Designing a nanobody against CopZ

A histidine sits at the end of a short, alanine-rich helix on our target, the copper resistance protein CopZ from Azospirillaceae. Beside it lie phenylalanines and several loops. What should a binder offer such a surface? Every structure here is modelled, and each effect on binding comes from a calculated interface score rather than an experiment.

Target sequence: MRAPYLIAVLAILAVASCKPKAEVAAIPAPHSLTDADLAHFCNMAVTEHSGPKGQVLLKGDPMPVWFASVRDTVAYTLLPEEPKDIAAIYVTAMELMSDDQHHPPAASWIDARTAFYVVGSAEQGAMGSDELFPFGSEAAARAFAAAHNGTVVRYADIPKDKVFNESDRSGAS

Starting nanobody: QVQLQESGGGLVQAGGSLRLSCAASGSSVSKYVATWYRQAPGKQREWVATMLEKGDTLYASSVEGRFTLSRDNAKNTVYLQMNSLKPEDTAVYYCNLEKGIKFYWGQGTQVTVSS

Computed backbone of the complex, before any changes:
Amino acid sequence: MRAPYLIAVLAILAVASCKPKAEVAAIPAPHSLTDADLAHFCNMAVTEHSGPKGQVLLKGDPMPVWFASVRDTVAYTLLPEEPKDIAAIYVTAMELMSDDQHHPPAASWIDARTAFYVVGSAEQGAMGSDELFPFGSEAAARAFAAAHNGTVVRYADIPKDKVFNESDRSGAS
Amino acid sequence: QVQLQESGGGLVQAGGSLRLSCAASGSSVSKYVATWYRQAPGKQREWVATMLEKGDTLYASSVEGRFTLSRDNAKNTVYLQMNSLKPEDTAVYYCNLEKGIKFYWGQGTQVTVSS
């Protein structure tokens, strides 16, 4: 007489992993630019230059790191000696700027990592060097690229040579 | 300083037409890339059409075949001819002239398309 005793252990407890909802750290909003704000790399007032601008918000720092160009903004995020505890990156979208290109409207600040960039265009930035022209929409970026012989890329695809190298503008007037 | 004035907006029934004007002063429109944008309430600003400096035109897919850009250098004015208008074309339309990082905006003109 062989009776296998099967002890059925009823596991009735659904393991609800009821940790308190993890509080998602709020992504800091972009700051308004003032005439007192200095560009990180050159220590000039950011508002002394026209063209697209940038700000980097570091975790736990109430003040942005400011940039007079999008090229310098991207360079900051790539340089190994710069802080890497970045909470947000904002750039001023070209199609959201006002006539006052020195004082960007609050609405022009967009997430740099979701923007569309025109690179390699014939147009120079405010400092007389190559620039990365940011747009909130792909269609606006493609229209600008067509007008100025540029290429549309996303943030992750920005070529390092467009950030760190100057283009040769032979034959430019 | 370049200044832009949009005009020609208004109320029109679906299937109707409007011609928007962007009159420039302070410089010739032919020196710039000319762009129309539009913005409906609660929506992002949308690219509509661009005229390149050489006169070639580009259109958003939503307006291609219905809208036509043109330029009159003697009047220093850019036009947007809008045909077969739809309720979804309802927005404030903005003219932009640009030359690289130099760009100028008008104040906008309201277009309302009723069904």

Numbering is sequential along each chain, with no antibody scheme. Every edit is in the binder, and each trial is compared with the working design, the best so far, which begins as the starting nanobody.

What do T50F and I101L do together? T50, in CDR2, grazes target A143. I101, in CDR3, rests against target G51, G125, A126 and F133, and its backbone hydrogen-bonds to target Q101. Prediction: the pair binds far worse and cannot be placed reliably. Phenylalanine may crowd the helix, or leucine's different branching may fit the loops poorly.

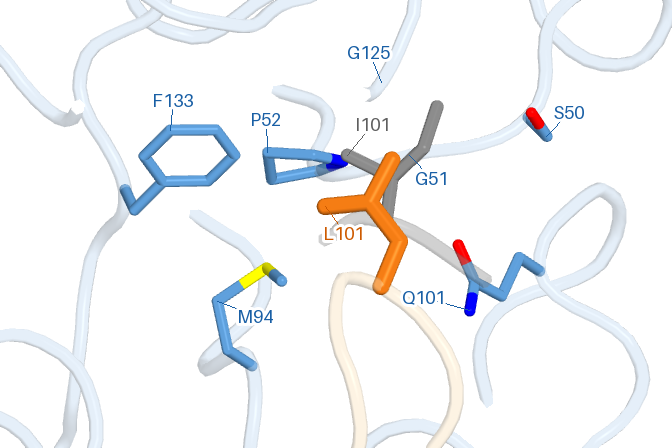
I101L near target G51, G125 and F133, with the old side chain gray, the new one orange and target residues blue. Only one of the repeated predictions is pictured each time, with dashes for its possible hydrogen bonds; the description keeps to bonds found in a majority of the models.

How does L58Q fare alone? L58, in CDR2, lies against target A143. Prediction: binding is much weaker. The glutamine only brushes target R142, A143 and A146. Alanine's methyl group offers an amide no hydrogen bond, so a nonpolar neighbour probably suits it better.

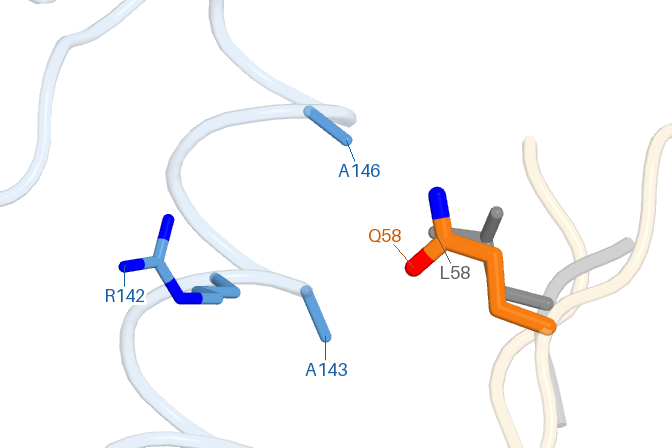
L58Q beside target R142, A143 and A146.

What about L52F with F103Y? L52, in CDR2, covers target A147. F103, in CDR3, meets target M94 and makes a backbone hydrogen bond to target Q101. Prediction: this variant is far inferior by the score. Its pose is uncertain, so we cannot tell whether the new ring or the added hydroxyl is responsible.

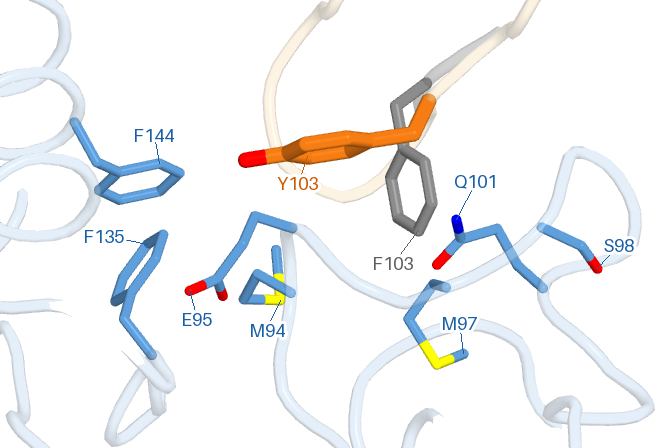
F103Y among target M94, M97, F135 and F144.

Suppose L52F, over target A147, comes with G100W instead? G100, in CDR3, lies just within reach of target M94, E123, F144 and H148. Prediction: the pair underperforms badly in silico, with no dependable pose. Either ring may be too bulky, and L52F has yet to be seen alone.

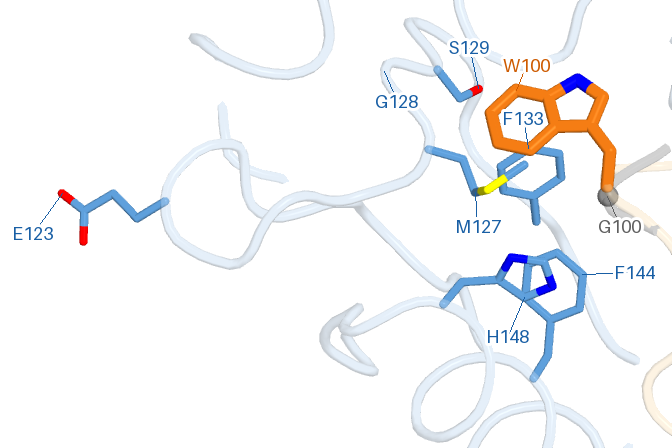
G100W near target F133, F144 and H148.

What happens with L58I and I101E? L58 contacts target A143, while I101 lies between target F133 and the loops bearing G51 and G125. Prediction: the edits greatly impair binding, and no trustworthy pose emerges. Burying a charge in those largely nonpolar surroundings seems the likelier cost.

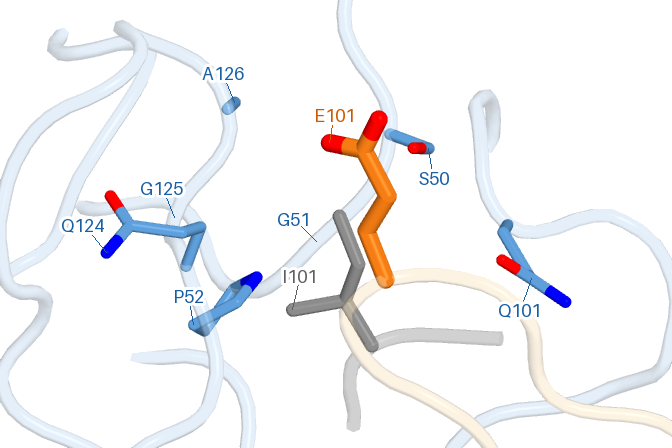
I101E near target G51, G125 and A126.

How do L52V and L58R compare? The two leucines meet target A147 and A143, respectively. Prediction: the variant binds worse. V52 still reaches A147, but R58 makes no lasting contact. Elsewhere, binder Y37 shifts from target E95 to A139 and A140, and binder W105 loses its hydrogen bond to the backbone of target M97. Losing the nonpolar contact at position 58 may let the nanobody slip.

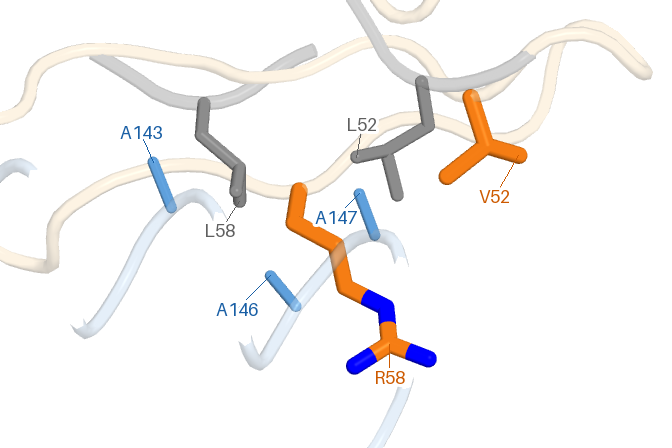
L52V and L58R facing target A143, A146 and A147.

What if L58I is paired with K102N? L58 sits on target A143, and K102, in CDR3, skims target Q101. Prediction: this pair outperforms the working design in silico, and both edits are carried forward. I58 keeps the A143 contact and N102 still skims Q101, so the contacts do not explain the gain, and neither edit can claim it alone. Isoleucine is evidently acceptable at 58, which adds to the suspicion on I101E.

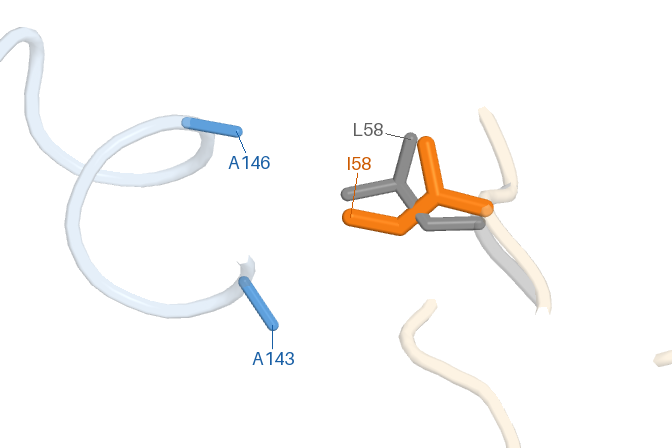
L58I beside target A143 and A146.

What follows from L52Q and I58Q? These residues face target A147 and A143, respectively. Prediction: binding is far weaker, and the placement is unreliable. Glutamine at 58 was costly by itself, so it could account for this result, leaving L52Q unjudged.

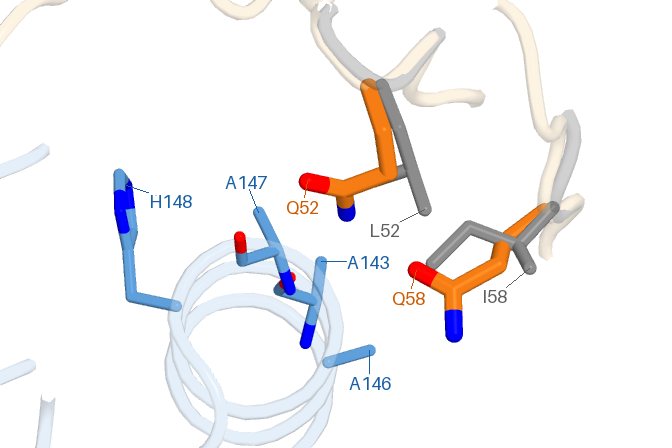
L52Q and I58Q near target A143 and A147, with the variant laid onto the earlier design's pose.

How does the interface respond to G100A and F103N? G100 lightly borders target M94, E123, F133, F144 and H148. F103 now presses against target M94 and F144, with its backbone bonded to target Q101. Prediction: the variant is greatly inferior by the score and has no reliable pose. Removing a ring from between methionine and phenylalanine plausibly costs nonpolar packing, though G100A may contribute.

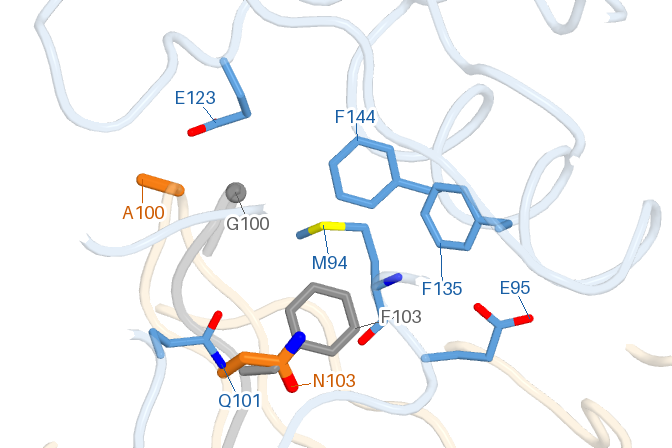
F103N and G100A near target M94, E123 and F144, with the variant laid onto the earlier design's pose.

And G100R with N102S? G100 borders the target's aromatic patch of F133, F144 and H148, and N102 grazes target Q101. Prediction: the pair binds much worse. R100 makes only glancing contact with target A126, M127, G128 and H148. S102 still grazes Q101, while binder I101 loses target G125. The charged arginine may be turning away from the phenylalanines and disturbing its neighbour.

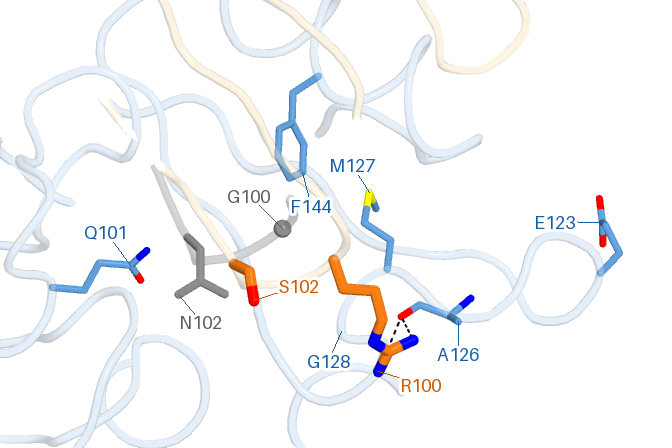
G100R and N102S near target Q101, A126, M127 and G128.

What do two glutamates, I58E and I101E, bring? I58 touches target A143, and I101 nestles against target S50, G51, G125, A126 and F133. Prediction: they impair binding severely, leaving the pose in doubt. A carboxylate gives up favourable contact with water when buried, and neither site offers an obvious positive partner in return.

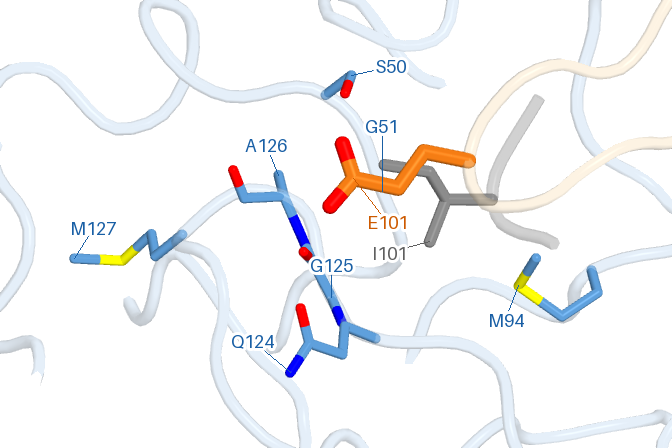
I101E near target S50, G51 and G125, with the variant laid onto the earlier design's pose.

What comes of L52Q with G100L? L52 lies on target A147, and G100 has only faint contact with the aromatic patch. Prediction: binding is stronger, and both edits join the working design. Q52 retains A147, while L100 settles against target F133, F144 and H148. Binder I101 gains a backbone-to-backbone hydrogen bond with target G51 but loses A126, and binder F103 trades target F144 for M97 and Q101. Leucine filling space beside the rings is a plausible reason, though the edits are not separated.

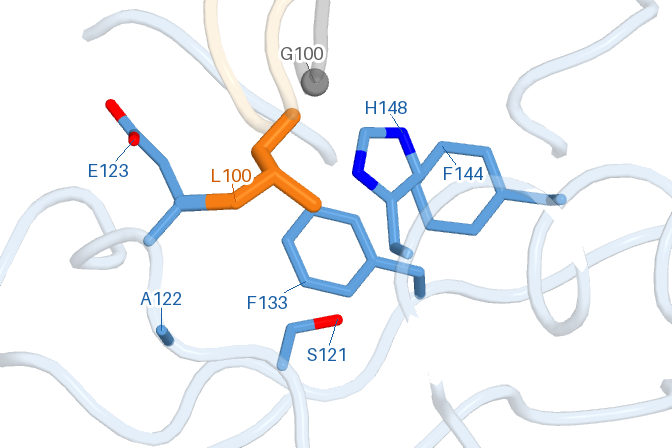
G100L beside target F133, F144 and H148.

What does one more methylene do in N102Q? In the working design, N102 hydrogen-bonds to target S50. Prediction: the edit improves binding and is kept. Q102 merely brushes S50, without the hydrogen bond, so the contacts leave the gain unexplained. A hydrogen bond seen in a model need not be worth preserving.

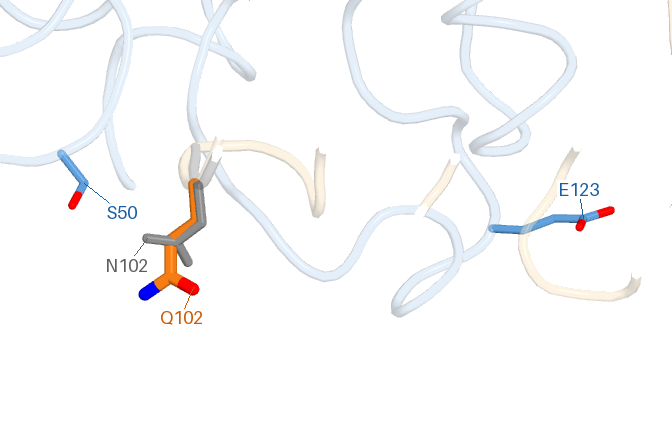
N102Q near target S50 and E123.

Where do Q52P and L100G leave us? Q52 meets target A147, and L100 fits against target S129, F133, F144 and H148. Prediction: binding is about the same, so the working design stays. P52 holds the A147 contact, while G100 only skirts target M94 and the rings. Either proline offsets the lost packing, or leucine matters less than its contacts suggest.

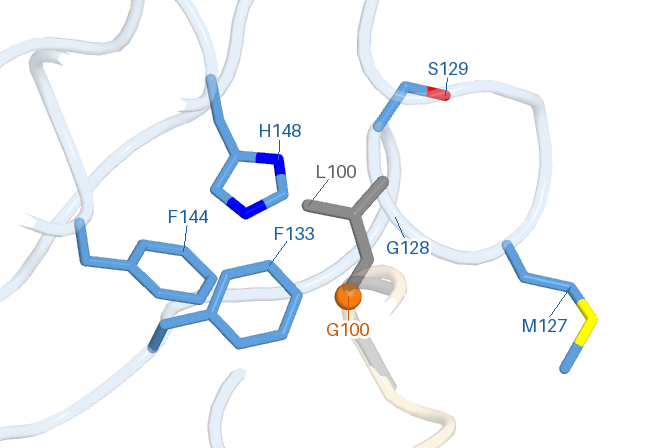
L100G near target S129, F133, F144 and H148.

What does swapping acid for amide do in E98Q? E98, in CDR3, lies against target F144 and H148 and hydrogen-bonds to the histidine. Prediction: this single edit underperforms by a wide margin in silico, with no convincing pose. The side chains are nearly the same size, so the carboxylate itself probably matters, as a strong hydrogen-bond acceptor or as a charge partner if H148 is protonated.

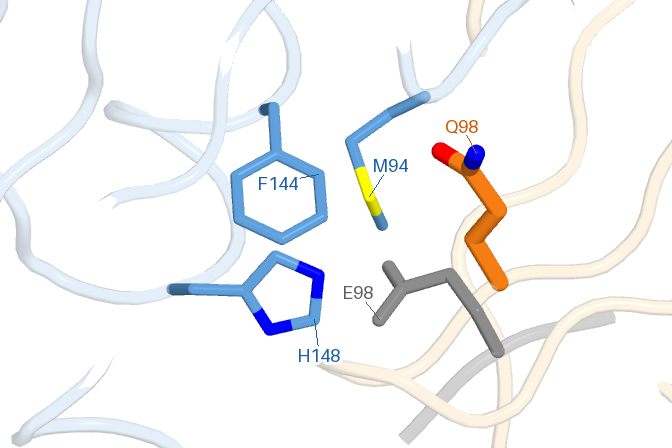
E98Q beside target M94, F144 and H148.

How about E98T with Y104M? E98 engages target F144 and H148, and Y104, also in CDR3, leans on target Q101. Prediction: the variant binds far worse and cannot be positioned with confidence. Threonine is short and uncharged, so losing the histidine's partner could be enough, and the effect of Y104M remains unknown.

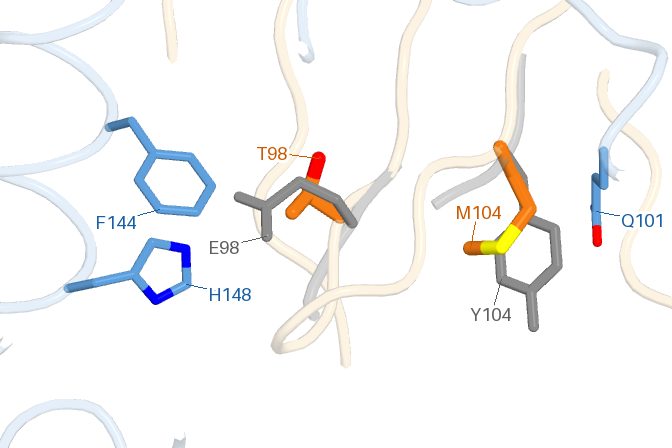
E98T and Y104M near target Q101, F144 and H148, with the variant laid onto the earlier design's pose.

The best design overall is the one reached with N102Q. It differs from the start by L52Q, L58I, G100L and K102Q, has a confidently modelled interface, and is predicted to bind far better.

Final nanobody: QVQLQESGGGLVQAGGSLRLSCAASGSSVSKYVATWYRQAPGKQREWVATMQEKGDTIYASSVEGRFTLSRDNAKNTVYLQMNSLKPEDTAVYYCNLEKLIQFYWGQGTQVTVSS

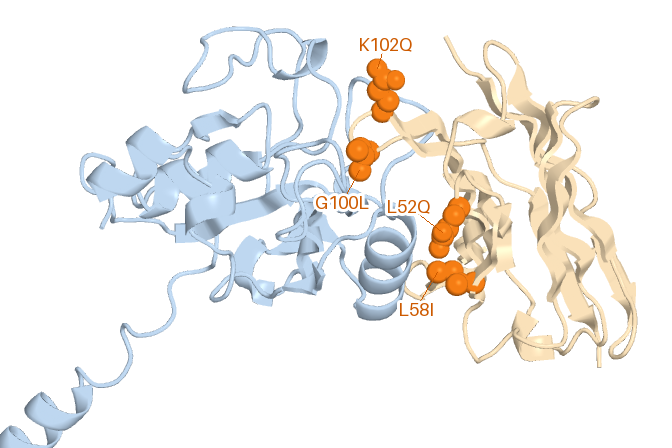
The final complex, with the target pale blue, the binder pale orange and side chains that differ from the start as orange spheres.

So what does this target want? The predictions favor a glutamate at binder position 98 facing target H148, and a branched nonpolar residue at 58 over target A143. Single edits support both. They also favor keeping binder I101 against target G51 and F133, and binder F103 against target M94, although those positions change only in pairs. Glutamine is preferred to asparagine at 102. Position 52 accepts leucine, glutamine or proline over target A147, and 100 accepts leucine or glycine beside the aromatic patch.

Other binder contacts go untested: V33 on target A147, W47 on the helix alanines, and Y37, R45 and W105 along the target loop from E95 to D99. The predictions argue against neutralising 98 or putting polar or charged residues at 58. Less firmly, since the evidence comes from paired edits, they discourage large rings at 50, 52 and 100, arginine at 100, glutamate or leucine at 101, and asparagine or tyrosine at 103.